Nanobody design against Surfeit locus protein 2

The target is Surfeit locus protein 2 from Mesangiospermae.

Target sequence: MAKKEEEENKGKEGGNLLGPPTFKEIDNGRFKCLETGHELLAHAMDSYAQSKHCRLGLIDAALTQNKPPLNMFKQDPLCRSKLICKLTGVTVNKSEEHIWKHINGKRFLSKLEQKEAEKETPNGMVEEKSEQTPQKNVKA

Starting nanobody: EVQLVESGGGQVETGGSLRLSCQASGSTSSILFMAWFRQRPGKEREFVATIWMRGGITTYGSSVKGRFTISRDNAKSTVYLQMNSLKPEDTAVYYCYALLSDGTSWGQGTQVTVSS

Here is the predicted structure of the unmutated complex.
Amino acid sequence: MAKKEEEENKGKEGGNLLGPPTFKEIDNGRFKCLETGHELLAHAMDSYAQSKHCRLGLIDAALTQNKPPLNMFKQDPLCRSKLICKLTGVTVNKSEEHIWKHINGKRFLSKLEQKEAEKETPNGMVEEKSEQTPQKNVKA
Amino acid sequence: EVQLVESGGGQVETGGSLRLSCQASGSTSSILFMAWFRQRPGKEREFVATIWMRGGITTYGSSVKGRFTISRDNAKSTVYLQMNSLKPEDTAVYYCYALLSDGTSWGQGTQVTVSS
Repeated sequence: MAKKEEEENKGKEGGNLLGPPTFKEIDNGRFKCLETGHELLAHAMDSYAQSKHCRLGLIDAALTQNKPPLNMFKQDPLCRSKLICKLTGVTVNKSEEHIWKHINGKRFLSKLEQKEAEKETPNGMVEEKSEQTPQKNVKA
Repeated sequence: EVQLVESGGGQVETGGSLRLSCQASGSTSSILFMAWFRQRPGKEREFVATIWMRGGITTYGSSVKGRFTISRDNAKSTVYLQMNSLKPEDTAVYYCYALLSDGTSWGQGTQVTVSS
């Protein structure tokens, strides 16, 4: 078995990949999380920021905004709790920790290296590729 | 740890061009991708462009696609943002961002002002 610490959802291990939510004061010491619409008092902000509801809301906002690293993913239309990686086709659990593990994993990194080797041909794995000519780094 | 230093900001007229640079230092081999974000006056920080350090895959925010080009020099651990056809709504503080294998890093920001 992997060590317990590797299986625990730590902030440094990708659990805080998308950073803090955006809180806006609305009145009388109440705040609103802009990503989820949830309203709370100041003393609950830290615990809410780490809640599953908030973290999922940050993922949804990032998907909508095409914000990296979520620009490499799409919502699985058949399963609310899953994302599909656009580069690898692999389905991952919809959580920051699993997104982190995937983009830092061998399958994802190998696919990136494959695209580097194919740099002069169009890649079909990038849906929103702009009309940019990549700067060539022939010597890495 | 990685430190990011932006440069190249300034004032330019509508329709003009600027090129921003972001040089990374420290544990740069751990960088997965680098990106530019911007914060327009009175708005929240928004995504502008990314480049993955492996594969060179780039993506852009819809408001800058076709006008901005992100590129990299891996040997110098530097990314660039070429900004063409600038508009007053591109006025913002531009931030360099790096996602590392063990965390994130932000630059200090560089001001871009596009005059009418």

All structures and outcomes here are computed predictions, and none has been tested by experiment.

Variant 1. The binder edits Ile57→Leu + Leu99→Phe put the design far ahead of the starting nanobody in the prediction. In CDR2, position 57 keeps its contact with target Leu112 and trades target Lys115 for the more hydrophobic Met72. In CDR3, Phe99 retains target Leu17 and Trp100 and also reaches Ile103. The pose shifts, bringing binder Trp52 against target Pro69. Fuller hydrophobic packing probably explains the gain, though neither edit can be credited alone. Both are carried forward.

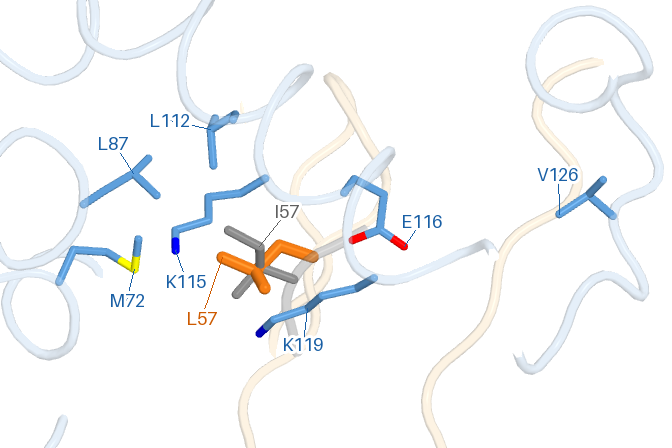
Ile57→Leu near target Met72, Leu112 and Lys115, with the old side chain in gray, the new one in orange and target residues in blue. The close-ups each come from a single predicted structure, whose polar contacts are dashed; the text follows the consensus of the predictions, so the two can differ.

Variant 2. With Gly55→Tyr, predicted affinity falls far below that of the best design so far. This CDR2 glycine only grazes the target helix at Leu112, Glu113 and Glu116, and with tyrosine the binder cannot be placed reliably. There may be no room for a ring, or the loop may need glycine's flexible backbone. Gly55 stays.

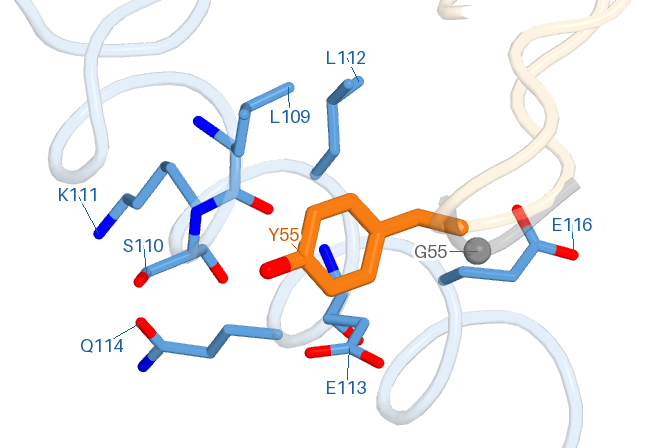
Gly55→Tyr beside target Leu112, Glu113 and Glu116.

Variant 3. Thr50→Asp is expected to help. Both side chains at this CDR2 position lie against target Pro68, but aspartate adds a hydrogen bond to target Asn71. A carboxylate is a good acceptor for an amide, so this bond plausibly accounts for the gain. As the pose shifts, binder Thr59 goes from hydrogen bonding with Asn71 to resting against it, and binder Trp52 leaves target Pro69. Asp50 joins the best design so far.

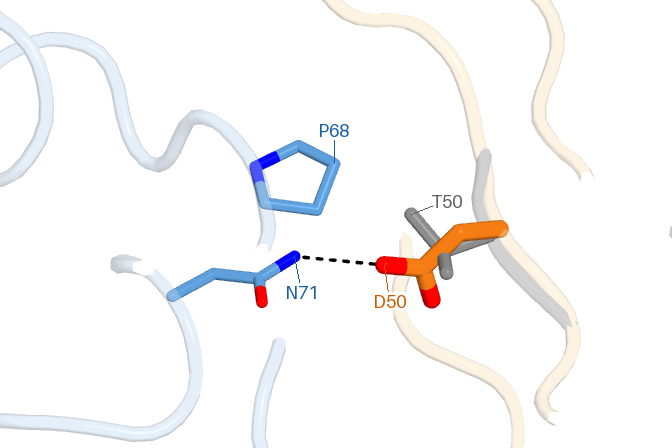
Thr50→Asp with target Pro68 and Asn71.

Variant 4. Trp52→Leu comes out far behind in the prediction. The CDR2 tryptophan spans a hydrophobic patch formed by target Met72, Ile103, Phe108 and Leu112, whereas the variant has no dependable binding pose. Leucine is also hydrophobic, but is probably too small to bridge these residues. The edit is dropped.

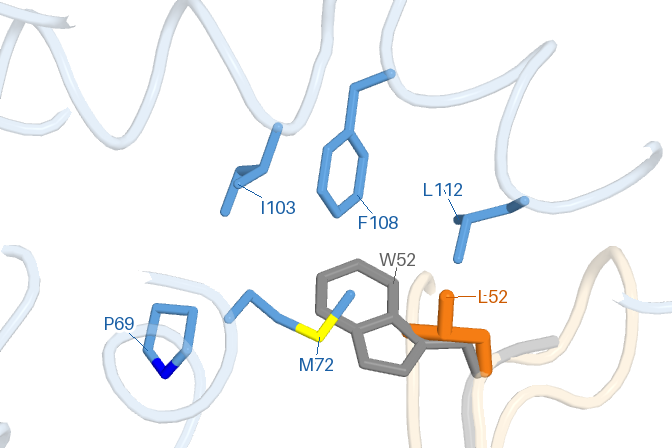
Trp52→Leu among target Met72, Ile103, Phe108 and Leu112.

Variant 5. Gly55→Arg lowers predicted affinity sharply. Glycine lightly brushes target Leu112 and Glu116. Arginine could in principle pair with the glutamate, yet the binder's placement becomes uncertain. Space or loop shape seems to matter more here than charge, and glycine is retained.

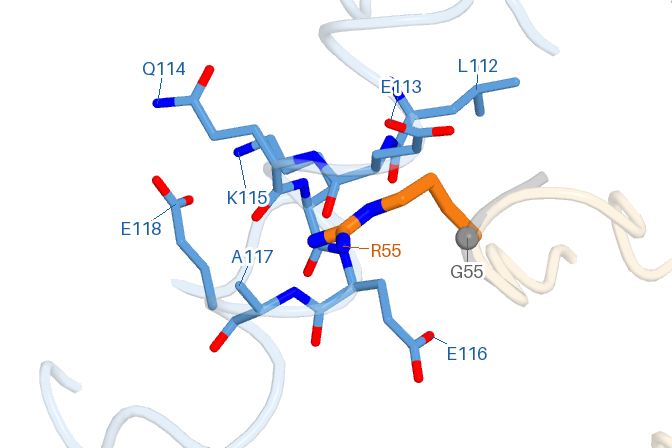
Gly55→Arg near target Leu112, Glu113 and Glu116.

Variant 6. Together, Leu32→Arg + Arg54→Ser are expected to hurt. In CDR1, Leu32 hardly reaches target Asn104, while Arg32 hydrogen bonds to it and to the backbone of target Ile103. In CDR2, Ser54 keeps target Leu112 but gives up arginine's packing against Leu109 and Glu113 and its salt bridge to Glu113. The pose shifts, and binder Ser101 loses a backbone hydrogen bond with target Trp100. The losses may outweigh the new bonds, but the two edits' effects cannot be separated. Neither is kept.

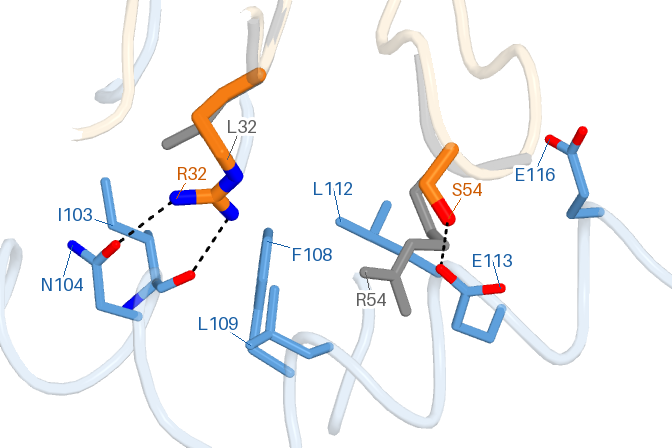
Leu32→Arg + Arg54→Ser with target Ile103, Asn104, Leu109, Leu112 and Glu113.

Variant 7. The prediction puts Gly55→Asn far behind the best design so far. Asparagine settles against target Leu112, which glycine only skims, but the binder moves. Its framework Phe37 loses target Pro68, and its Ser101 loses the backbone hydrogen bond with target Trp100. A closer local contact appears to disturb the fit elsewhere, and the edit is discarded.

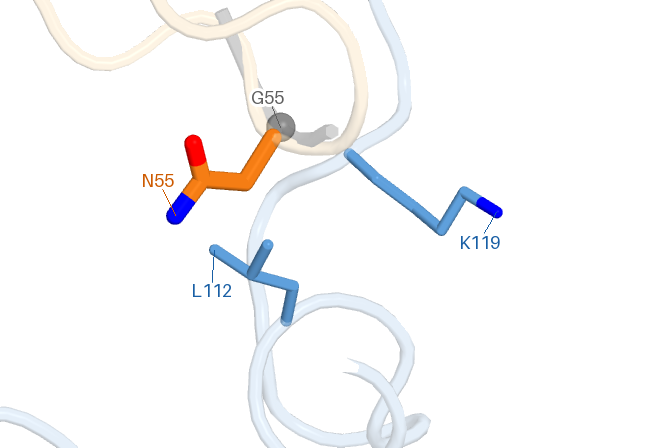
Gly55→Asn beside target Leu112 and Lys119.

Variant 8. With Thr59→Gly, predicted affinity rises. Removing this CDR2 side chain leaves only a faint contact with target Asn71. Elsewhere, binder Phe47 gains target Asn66 and binder Trp52 regains target Pro69, while packing is lost between binder Phe37 and target Pro68 and between binder Arg54 and target Glu113. The smaller residue may let the aromatic rings seat better, though this mixed exchange does not clearly explain the gain. Gly59 is carried forward.

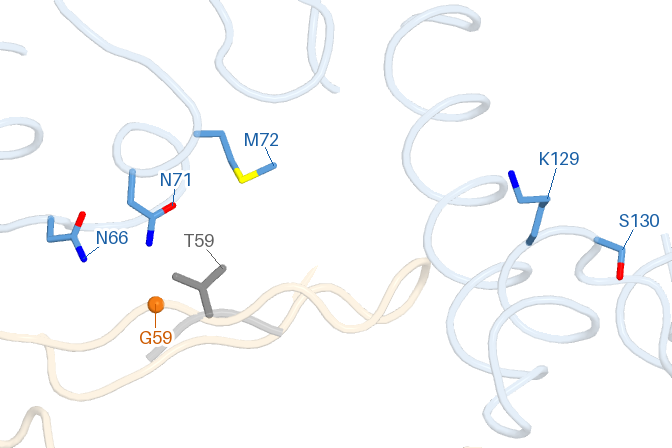
Thr59→Gly near target Asn66, Asn71 and Met72.

Variant 9. Gly55→Asn, now made alongside Gly59, is again expected to hurt badly. In the best design so far, Gly55 makes backbone hydrogen bonds with target Glu116 and Lys119. With asparagine, no reliable pose emerges, suggesting that this close approach to the helix depends on glycine. The edit is not kept.

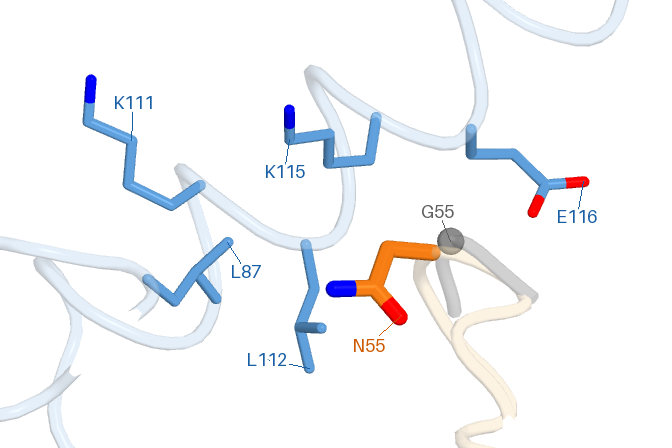
Gly55→Asn with target Leu112, Lys115 and Glu116.

Variant 10. Trp52→Ile + Arg54→Ile brings a large fall in predicted affinity. The pair removes both the ring covering the target's hydrophobic patch and the charge that pairs with target Glu113. The new contacts are too uncertain to describe, but compact aliphatic side chains presumably fill neither role. Both edits are dropped.

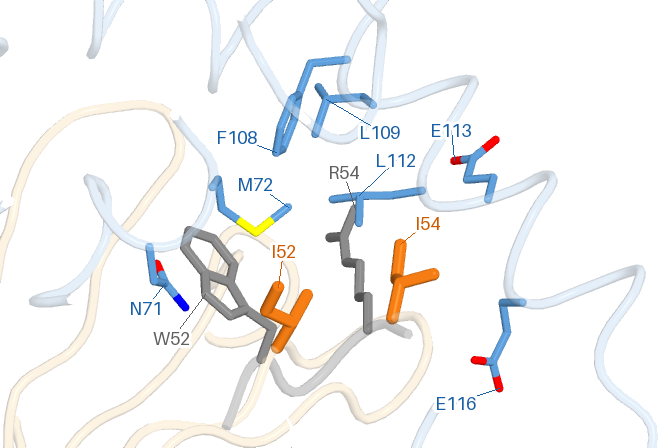
Trp52→Ile + Arg54→Ile near target Met72, Phe108, Leu112 and Glu113.

Variant 11. Trp52→Leu + Arg54→Val also lands far behind in the prediction. The binder has no settled position on the target, and valine cannot replace arginine's salt bridge to target Glu113. Leu52 alone causes a large loss in variant 4, so it may be enough to explain this one. Trp52 and Arg54 remain.

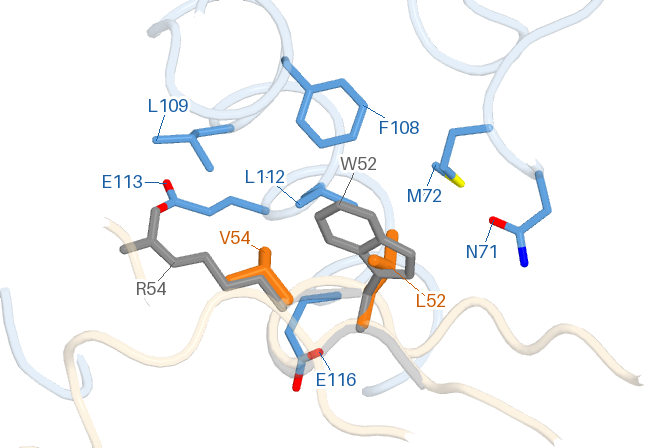
Trp52→Leu + Arg54→Val beside target Met72, Phe108, Leu112 and Glu113.

Variant 12. For Trp52→Met + Gly55→Trp, predicted affinity falls steeply. Methionine lacks the broad ring that lies against the target's hydrophobic patch, and tryptophan adds bulk where the binder backbone bonds with target Glu116 and Lys119. No trustworthy pose results. Either edit could be responsible, and neither is adopted.

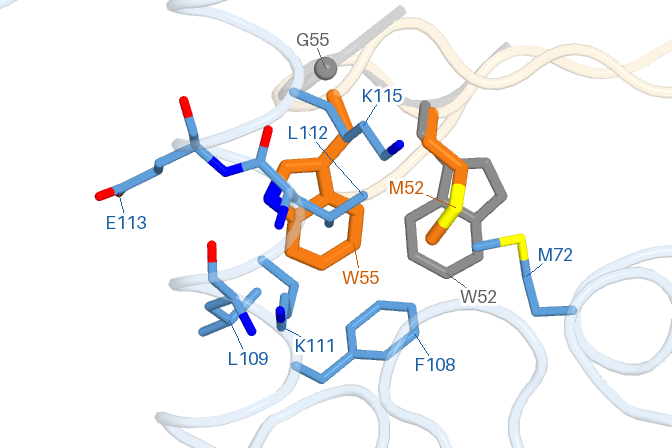
Trp52→Met + Gly55→Trp with target Met72, Phe108, Leu112 and Lys115.

Variant 13. Asp50→Lys is expected to hurt a great deal. Aspartate rests on target Pro68 and hydrogen bonds to target Asn71, while lysine leaves the complex poorly defined. Its longer, positively charged side chain probably fits badly in a site that accommodates threonine and favors aspartate. Asp50 stays.

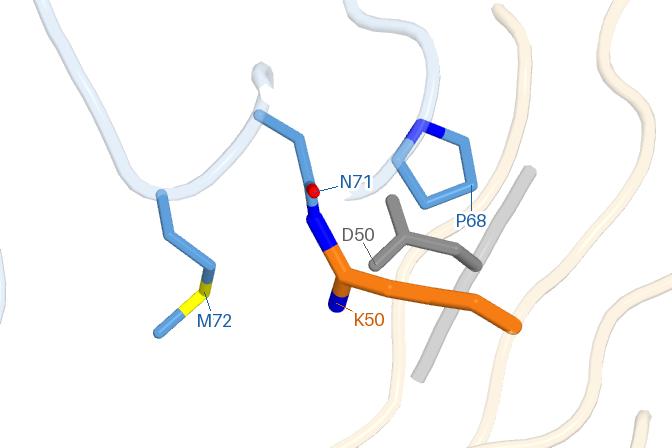
Asp50→Lys near target Pro68, Asn71 and Met72.

Variant 14. Met53→Leu leaves predicted affinity essentially unchanged. Either residue at this CDR2 position makes only glancing contact with target Glu116, which may be why the swap is tolerated. Binder Arg72 comes near the similarly charged target Lys119, with no evident net cost. The best design so far keeps Met53.

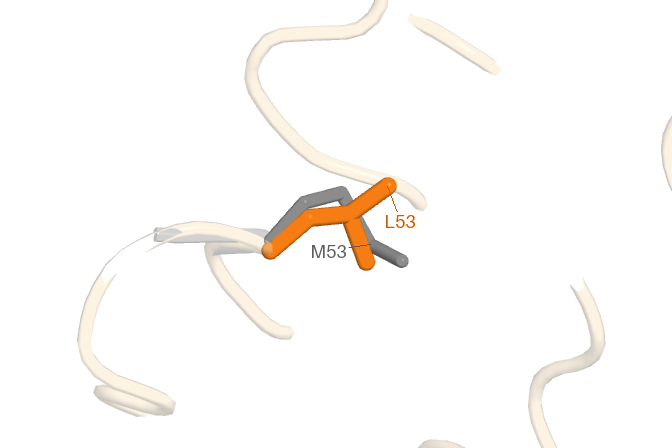
Met53→Leu, with no target residue close enough to be drawn.

Variant 15. Asp50→Trp + Gly56→Trp comes out far behind in the prediction. Before the edits, Asp50 hydrogen bonds to target Asn71, and Gly56, also in CDR2, makes a backbone hydrogen bond with target Lys119. Afterwards the binder cannot be positioned with confidence. Crowding at either site, or loss of the carboxylate, could be the cause. The pair is discarded.

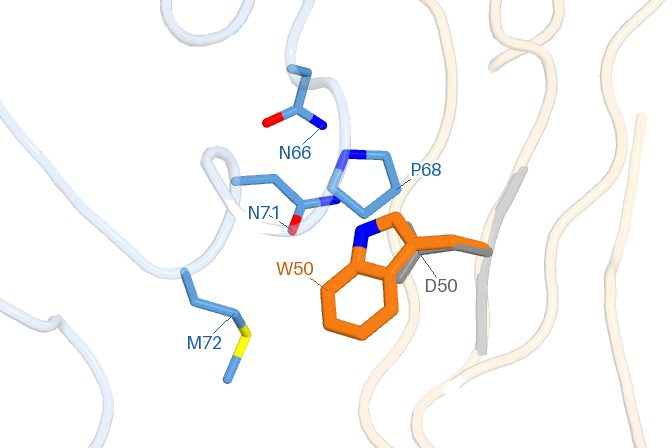
Asp50→Trp among target Asn66, Pro68, Asn71 and Met72.

Variant 16. With Arg54→His, predicted affinity falls. Histidine keeps the contact with target Leu112 and both packs against and hydrogen bonds to target Glu113, but the salt bridge is gone. A shorter, mostly neutral side chain is probably a weaker partner for the glutamate. Arg54 is retained.

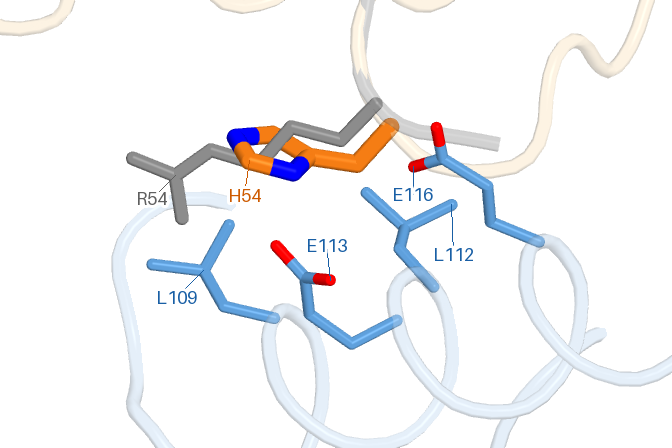
Arg54→His beside target Leu109, Leu112, Glu113 and Glu116.

The best design overall is variant 8, which carries Thr50→Asp + Ile57→Leu + Thr59→Gly + Leu99→Phe. It comes out far ahead of the starting nanobody in the prediction, with a confidently modelled interface.

Final sequence: EVQLVESGGGQVETGGSLRLSCQASGSTSSILFMAWFRQRPGKEREFVADIWMRGGLTGYGSSVKGRFTISRDNAKSTVYLQMNSLKPEDTAVYYCYAFLSDGTSWGQGTQVTVSS

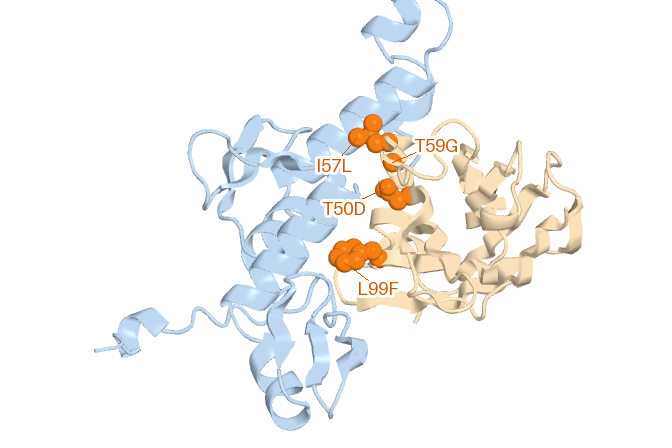
The final complex, with the target in pale blue, the binder in pale orange and side chains that differ from the start as orange spheres.

The predictions favor an interface built around CDR2. Binder position 52 suits a broad aromatic side chain, with tryptophan covering target Pro69, Met72, Ile103, Phe108 and Leu112. Position 50 favors a short hydrogen bond acceptor, aspartate, for target Asn71, and position 54 favors arginine's positive charge opposite target Glu113. Binder Gly55 makes backbone hydrogen bonds with target Glu116 and Lys119, and binder Gly56 with that same lysine. At position 59, glycine is preferred to threonine.

Around this core, the predictions favor hydrophobic side chains. Binder Leu57 meets target Leu112, and binder Phe99 meets target Leu17 and Ile103, although their benefit is seen only as a pair. Binder Phe33, Phe37 and Phe47 cover the target stretch from Asn66 to Pro69, but no variant tests them.

The changes expected to hurt are smaller side chains at binder position 52, replacing the glycine at 55, lysine at 50 and loss of the salt bridge at 54, as well as tryptophans at 50 and 56 together.